User: The target is a HIRAN domain-containing protein from Lutibacter.

Target sequence: MSGRIKFEDRVFYISVRGIRFENSDGSSRTEYLLKLKPNDKLELVKEPDNIFDKHAVKIVYEKNLQIGYVPKELSSIISEYLESGLRYEIKHLNISRAEIGYRLSCEFNLKFSKEI

Starting binder: MEKELEEILKRFLKIAYRSVEKFFPDYPKTVKDFEKMNLKELLKTIIEINKMFEGDLIQYLSGNPENRDDMKLVLKAIEKYKKEN

Predicted complex (target, then binder):
């Protein structure tokens, strides 16, 4: 609570949601996720017309290939940070697949700061 | 309205099933079963599958603008179902 409009530098731990579905063009989020390289660029794109979560933030590769969402419990504050004027970096991208249990995860640190 | 909502839910469950069969191969229901379900069974099933995907199914479906009107109906029906059950 505060009347202040100041956003502090902050790091969020992100577990990407929705990675086990296909995009509307038939492209597999899973297949592209498994092909990502450490230096590939991921972008955060707001999805304000999402009826389930008006603060939804997509995680996108190459402009239009969605790999998933920021978790819903973080979407509101991250959406605010995207409008704050701070810059963001995605660091420590970790994609793992366990063959037992059909588990797939994509995790990273999302760092907002005034500095690049 | 009930028939329209059943058809929407069947369509959404068919979409979801592509991921269900990949990530939950032991899930006992198939698209053939969804086609035979009434509204209450369809709502129970989509809620169940959404929980299996930790909420990701509903968010995923809601992200497609073609689903906007249909998703409004489904979300309302889900809330009503949860109140009654």
């Amino acid at each position: 609570m505060s009347g202040r409009i100041k956003f502090e530098d902050r790091v969020f731990y992100i577990s990407v949601r929705g990675i086990r579905f296909e995009n509307s063009d038939g492209s597999s989020r899973t297949e592209y996720l498994l092909k990502l390289k450490p230096n590939d660029k991921l972008e955060l794109v707001k999805e304000p017309d999402n009826i389930f979560d008006k603060h939804a933030v997509k995680i996108v590769y190459e402009k239009n290939l969605q790999i998933g969402y920021v978790p819903k419990e973080l979407s509101s504050i991250i959406s605010e940070y995207l409008e704050s004027g701070l810059r963001y970096e995605i660091k420590h991208l970790n994609i793992s697949r366990a063959e037992i249990g059909y588990r797939l995860s994509c995790e990273f640190n999302l760092k907002f700061s005034k500095e690049i | 309205m009930e028939k329209e909502l059943e058809e929407i839910l069947k369509r959404f469950l068919k979409i979801a099933y592509r991921s269900v069969e990949k990530f939950f191969p032991d899930y006992p229901k198939t698209v053939k079963d969804f086609e035979k379900m009434n509204l209450k069974e369809l709502l129970k099933t989509i809620i169940e599958i959404n929980k299996m995907f930790e909420g990701d199914l509903i968010q995923y479906l809601s992200g497609n603008p073609e689903n906007r009107d249909d998703m409004k109906l489904v979300l309302k029906a889900i809330e009503k179902y949860k109140k009654e059950n």

All structures and outcomes here come from comparing computed predictions, not from measurement.

What do Phe23Ser, Gly63Val and Leu75Glu do to the binder?

Reply: Binder Phe23 rests on target Arg20, while Gly63 grazes target Glu47, Asn50 and Tyr69, and Leu75 grazes target Ile51. The design comes out far behind in the prediction, so the start remains the working design. No reliable bound arrangement emerges to show which edit is responsible.

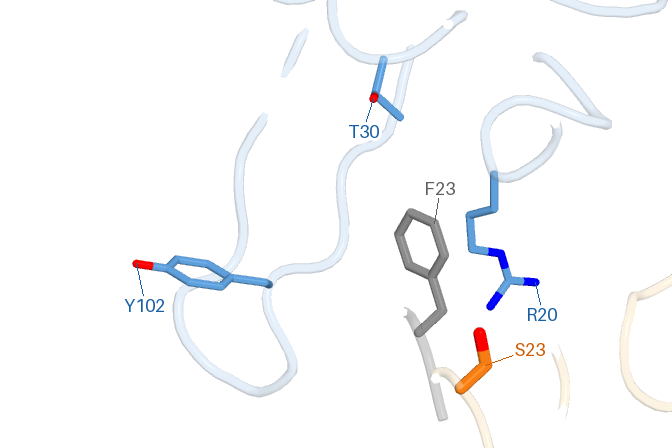
Phe23Ser, with the old side chain gray, the new one orange, and target Arg20, Thr30 and Tyr102 blue. These views use one predicted model apiece and draw its polar contacts as dashes; the text goes by what most predictions agree on, which may be fewer bonds.

User: What about Phe23Val, Leu57Ile, Gln59Trp and Lys72Arg?

Reply: In that order, the original residues touch target Arg20, Phe21, the Phe52 and Tyr69 pair, and Ile51. This set is computed to be strongly unfavorable. The binder's placement becomes too uncertain to explain the loss.

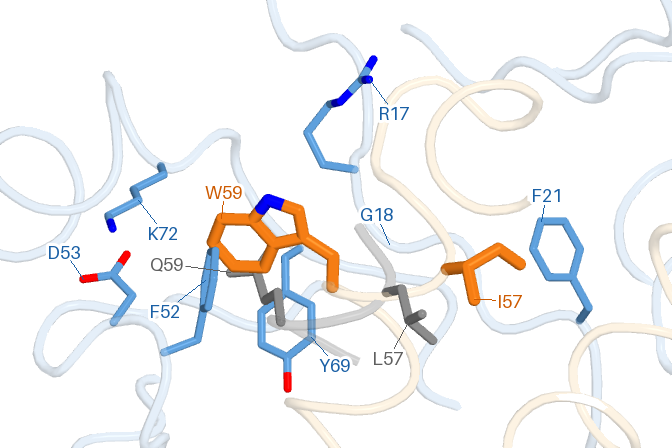
Gln59Trp and Leu57Ile near target Phe21, Phe52 and Tyr69.

User: And Tyr60Asn alone?

Reply: Tyr60, in binder helix 4, lies against target Phe21, Glu22 and Arg29 and hydrogen-bonds to the Glu22 backbone. The edit comes out ahead in the prediction and enters the working design. Asn60 still touches Phe21 and hydrogen-bonds to Arg29, while binder Lys22 gains a salt bridge to target Glu22. A compact amide may suit this polar edge better than a bulky ring.

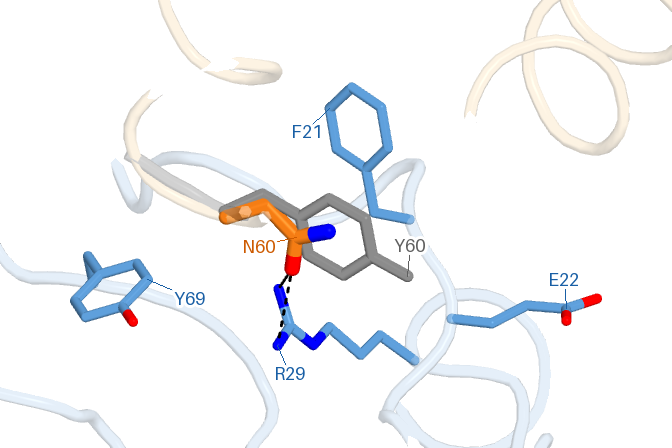
Tyr60Asn beside target Phe21, Glu22 and Arg29.

User: How does Phe23Gln fare?

Reply: Phe23, in binder helix 1, now contacts target Arg20 and Thr30. Glutamine is inferior by the score. It keeps only Arg20; elsewhere, binder Gln59 gains a backbone hydrogen bond to target Asn50, and binder Arg68 stops packing against target Asp49. A flat ring probably covers the arginine better than a flexible polar chain.

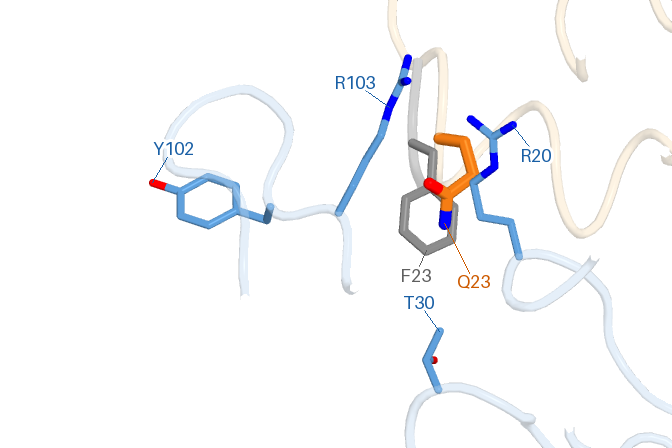
Phe23Gln with target Arg20, Thr30 and Tyr102.

User: What happens with Arg68His?

Reply: Arg68, in binder helix 5, touches target Ile51 and forms a salt bridge with target Asp49. The prediction comes out about level, and arginine stays. Histidine lies against Asp49 and hydrogen-bonds to its backbone, perhaps offsetting the lost charge pair.

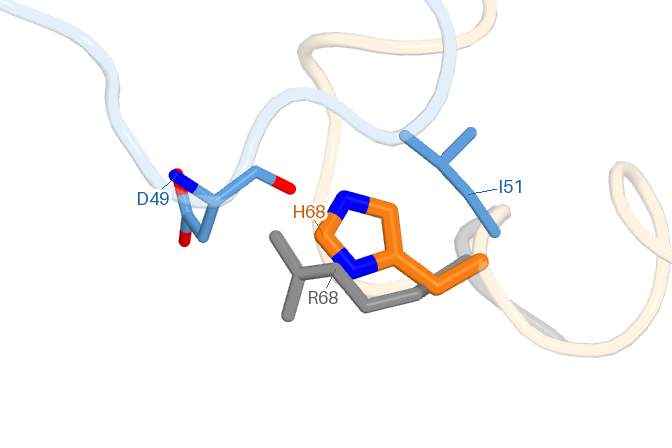
Arg68His next to target Asp49 and Ile51.

User: How about Phe23Tyr, Ile58Phe and Gln59Leu together?

Reply: Binder Phe23 meets target Arg20 and Thr30. In helix 4, Ile58 and Gln59 share target Phe52, with Gln59 also reaching target Tyr69. The combination is superior by the score and becomes the working design.

Tyr23 keeps Arg20, while Phe58 and Leu59 keep their aromatic partners. Leu59 makes a backbone hydrogen bond to target Asn50, and binder Leu75 now reaches Phe52, although binder Lys22 loses its salt bridge. Fuller hydrophobic cover of Phe52 is a plausible reason, but no single edit can be credited.

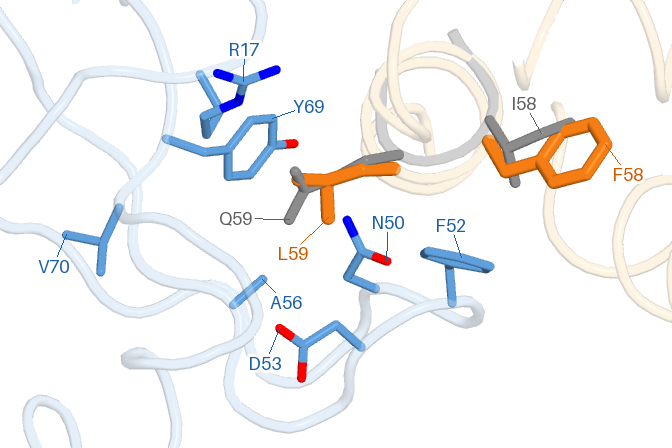
Gln59Leu and Ile58Phe around target Asn50, Phe52 and Tyr69.

User: What comes of Gly55Ser, Asp56Phe and Leu59Phe?

Reply: Binder Gly55 brushes target Phe52. Asp56 sits against target Gly18 and Phe21 and pairs with target Arg17, while Leu59 has the contacts just described. The design is far inferior by the score. Phe56 touches Arg17 but loses the salt bridge, a hydrogen bond to the Gly18 backbone and the Phe21 contact. Phe59 extends to target Asp53, Ala56 and Lys72, which apparently cannot compensate.

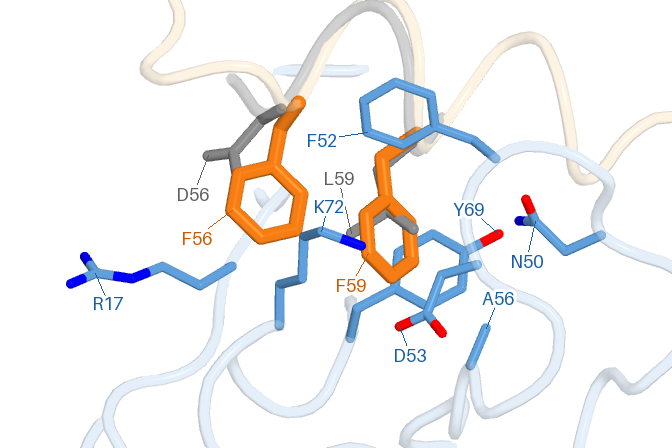
Leu59Phe and Asp56Phe among target Arg17, Phe52, Asp53 and Tyr69.

User: And Lys29Tyr, Leu59Gly and Asn60Tyr?

Reply: Lys29, in a binder loop, has no lasting target contact. Leu59 covers target Phe52 and Tyr69, and Asn60 bonds to target Arg29. These edits are computed to be very unfavorable. Gly59 keeps only its backbone bond, Tyr60 bonds to the target Glu22 backbone instead of Arg29, and binder Asp56 leaves target Phe21. Uncovering the target's rings likely contributes, as may reversing Tyr60Asn.

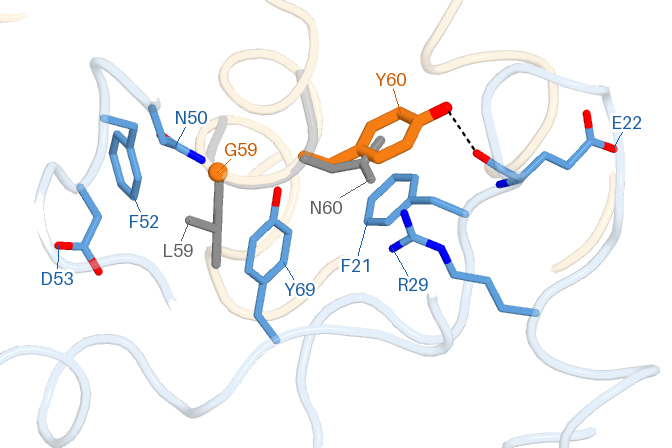
Asn60Tyr and Leu59Gly with target Phe21, Arg29, Phe52 and Tyr69.

User: What does Ser19Glu do by itself?

Reply: Ser19, in binder helix 1, hydrogen-bonds to the backbone of target Arg20 and touches target Phe21. The edit falls far behind in the prediction. Glutamate keeps Phe21 but loses the bond, and binder Arg18 loses its salt bridge to target Glu22. The site seems to prefer a small hydrogen-bond donor to a long acid.

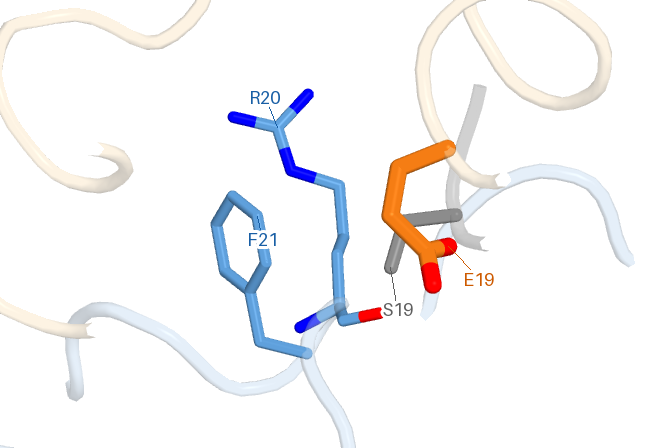
Ser19Glu beside target Arg20 and Phe21.

User: What about Phe12Leu, Pro28Lys, Lys29Tyr and Glu79Lys?

Reply: These positions lie in binder helix 1, a loop and helix 5, and none steadily touches the target. The set is computed to be favorable, and all four edits join the working design. The new residues also lack steady contacts, but binder Ser62 gains a backbone-to-backbone hydrogen bond with target Ile51. The effect may be indirect; the contacts do not reveal its origin.

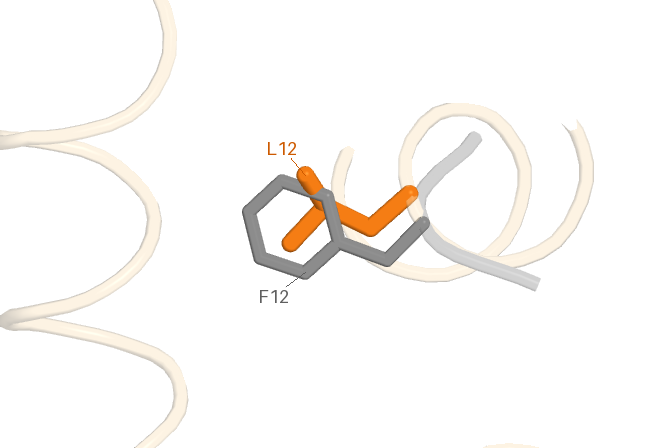
Phe12Leu, with no target residue near enough to draw.

User: How do Phe24Ile, Phe53Met, Leu57Arg and Arg68Phe fare?

Reply: Binder Phe24 skims target Arg20, Phe53 covers target Arg20 and Phe21, Leu57 also meets Phe21, and Arg68 holds target Asp49 and Ile51. By the score, this design is greatly inferior, and it has no dependable placement. Putting charge beside Phe21 while removing the partner of Asp49 could be costly.

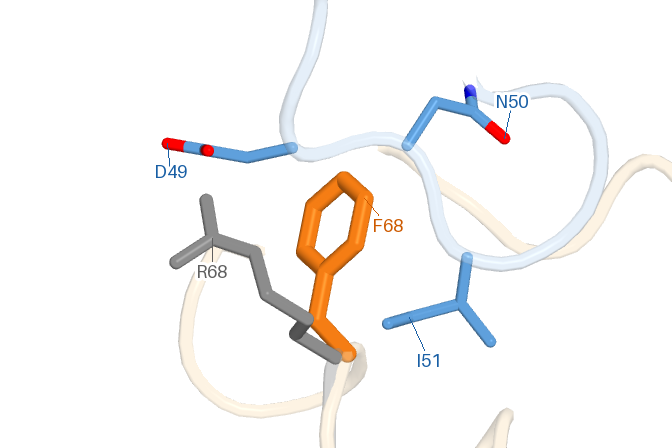
Arg68Phe overlaid on the earlier design's pose, near target Asp49, Asn50 and Ile51.

User: And Lys22Arg, Glu54Phe and Asp56Tyr?

Reply: Binder Lys22 hardly reaches target Glu22. Glu54 and Asp56 both form salt bridges with target Arg17, and Glu54 also pairs with target Arg103. The prediction puts this design far behind, with its position on the target unresolved. Removing both acids from a positive patch is a likely cause.

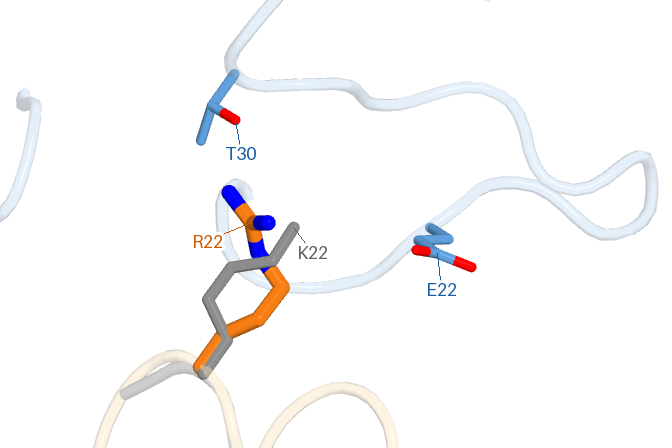
Lys22Arg overlaid on the earlier design's pose, near target Glu22 and Thr30.

User: What follows from Asp56Gly, Leu59Phe and Asn60Met?

Reply: Binder Asp56 pairs with target Arg17, Leu59 rests on target Phe52 and Tyr69, and Asn60 bonds to target Arg29. The result is computed to be unfavorable. Phe59 spreads further and binder Tyr23 bonds to target Thr30, but both arginine links vanish, as does the bridge from binder Glu54 to target Arg103. These polar losses seem to outweigh the gains.

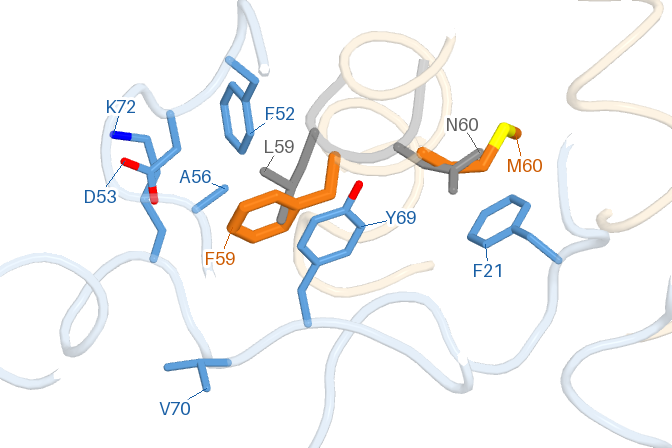
Leu59Phe and Asn60Met near target Phe21, Phe52 and Tyr69.

User: What about Phe24Val, Leu59Ala and Asn60Lys?

Reply: Binder Phe24 lightly touches target Arg20, Leu59 meets target Phe52 and Tyr69, and Asn60 engages target Phe21 and Arg29. The design lands far behind in the prediction. Without a trustworthy complex, reasons are tentative: alanine may be too short, and lysine may repel Arg29.

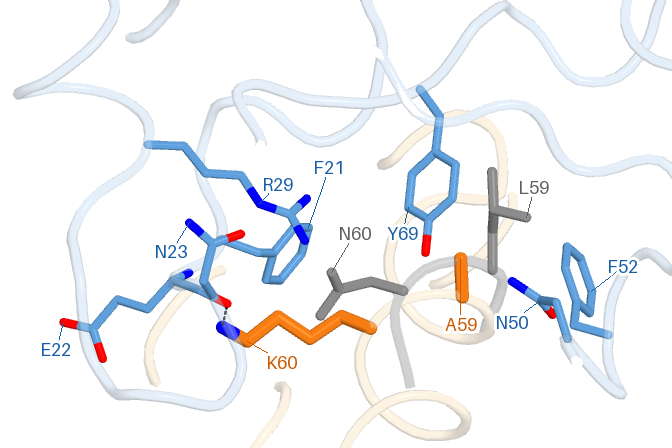
Leu59Ala and Asn60Lys with target Phe21, Arg29, Phe52 and Tyr69.

User: How does Ser19Glu do alongside Phe24Leu and Leu59Phe?

Reply: Binder Ser19 bonds to the backbone of target Arg20, a residue Phe24 only brushes, and Leu59 contacts target Phe52 and Tyr69. The trio is much inferior by the score. Leu24 has no steady contact, and Phe59 reaches more widely. Glu19 again lacks the backbone bond and here sits near target Glu22, suggesting repulsion between the acids.

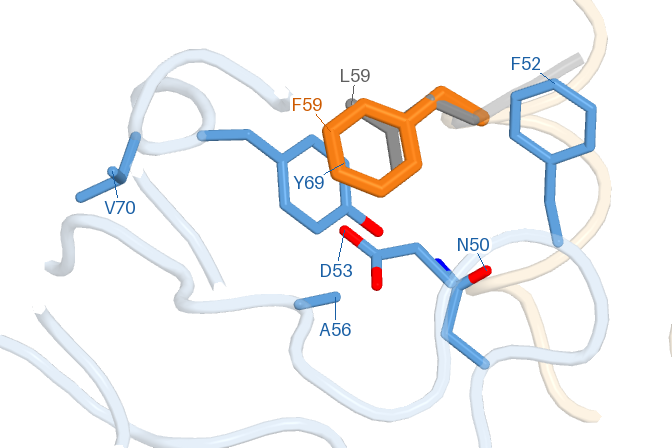
Leu59Phe among target Asn50, Phe52, Asp53 and Tyr69.

User: And Ser19Phe, Tyr23Leu, Asp56Tyr and Phe58Tyr?

Reply: Binder Ser19 and Tyr23 engage target Arg20, Asp56 pairs with target Arg17, and Phe58 leans on target Phe52. This design comes out behind in the prediction. Phe19 touches target Phe21 and Glu22, and Tyr56 bonds to the backbone of target Lys72. However, the serine's hydrogen bond and the aspartate's salt bridge disappear, and binder Phe53, Glu54 and Leu57 lose contacts. The bulkier rings may displace their neighbors.

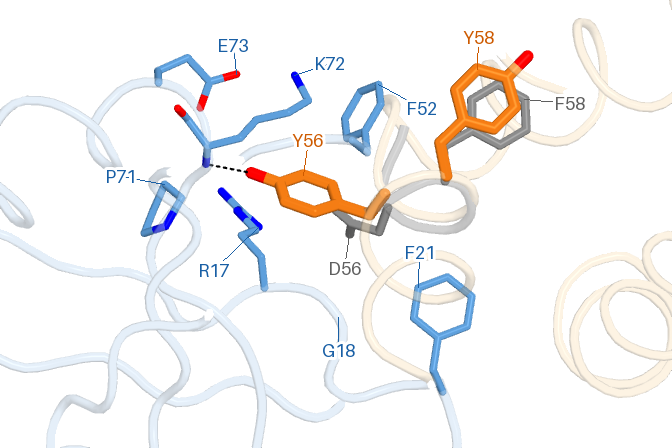
Asp56Tyr and Phe58Tyr near target Arg17, Phe21, Phe52 and Lys72.

User: What do Asp56Asn, Ser62Gly, Lys72Glu and Leu75Ala do?

Reply: Binder Asp56 bridges to target Arg17. Binder Ser62, Lys72 and Leu75 surround target Ile51, with Ser62 and Leu75 also on target Phe52. Together the edits are computed to be unfavorable. Glu72 keeps Ile51 and Gly62 keeps its backbone bond, but Arg17 loses its bridges to binder positions 54 and 56. That loss and the thinner packing from Gly62 and Ala75 may both matter.

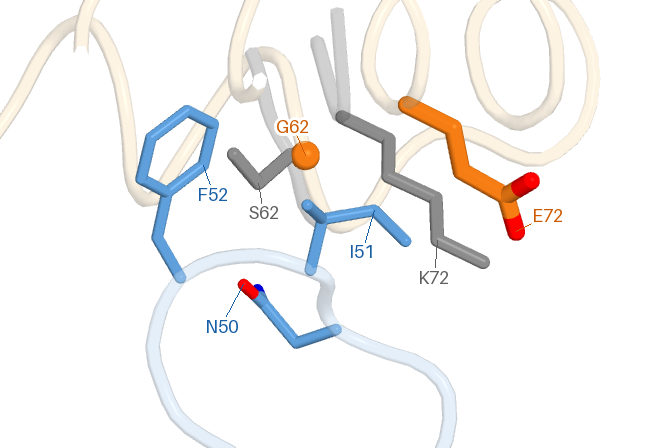
Ser62Gly and Lys72Glu beside target Asn50, Ile51 and Phe52.

User: How about Leu57Met, Leu59Phe, Lys72Arg and Leu75Gly?

Reply: Binder Leu57 touches target Phe21, and Leu59 touches target Phe52 and Tyr69. Binder Lys72 and Leu75 share target Ile51, with Leu75 also on Phe52. The design is far inferior by the score. Met57 and Arg72 keep their partners, but Phe59 leaves Phe52, Gly75 scarcely reaches it, and binder Ser62 lets go of Ile51. The hold on this target loop probably loosens, and glycine may also destabilize helix 5.

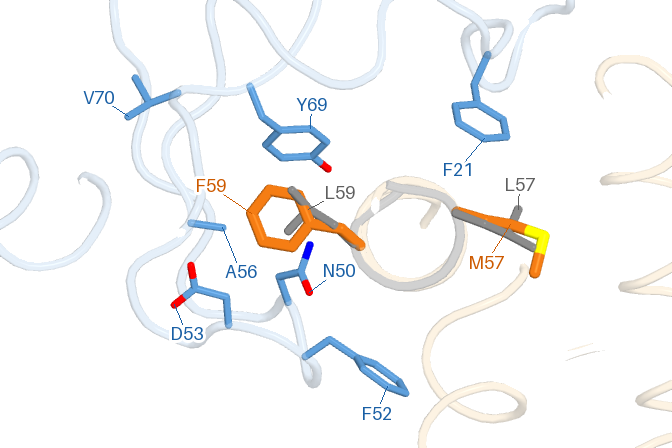
Leu59Phe and Leu57Met with target Phe21, Phe52 and Tyr69.

User: Which design is best overall, and what does this target want?

Reply: The best carries Phe12Leu, Phe23Tyr, Pro28Lys, Lys29Tyr, Ile58Phe, Gln59Leu, Tyr60Asn and Glu79Lys. It comes out far ahead of the start, with a confidently predicted interface.

Its sequence: MEKELEEILKRLLKIAYRSVEKYFPDYKYTVKDFEKMNLKELLKTIIEINKMFEGDLFLNLSGNPENRDDMKLVLKAIKKYKKEN

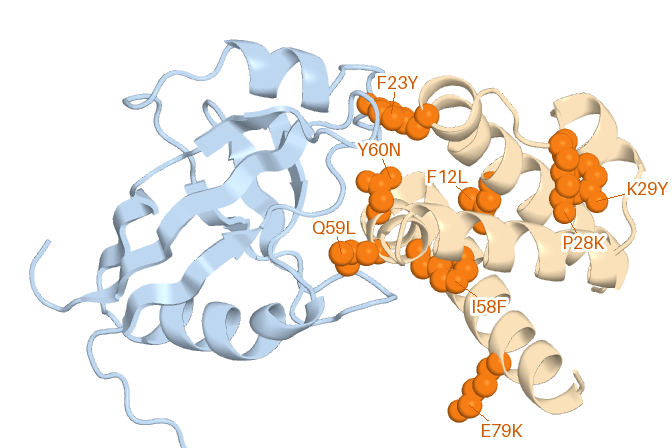
The final complex, with the target pale blue, the binder pale orange and side chains that differ from the start as orange spheres.

The predictions favor hydrophobic cover on two target patches. Binder Phe53 and Leu57 lie against target Phe21, while binder Phe58, Leu59 and Leu75 gather around target Phe52, with binder Ser62 and Lys72 holding the adjacent target Ile51.

Around these patches, they favor matched polar partners. Single edits support a small serine at binder position 19 for the target Arg20 backbone, asparagine over tyrosine at 60 for target Arg29, and an aromatic ring over glutamine at 23. Combined edits suggest keeping acids at binder positions 54 and 56, facing target Arg17 and Arg103. Binder Arg18 pairs with target Glu22, and position 68 accepts arginine or histidine opposite target Asp49.

The predictions argue against glutamate at binder position 19 and, less certainly because those edits come in groups, against replacing Asp56 or shrinking Leu59 or Leu75. Extra contact alone is a poor guide: phenylalanine at 59 reaches more of the target, yet every design carrying it comes out behind.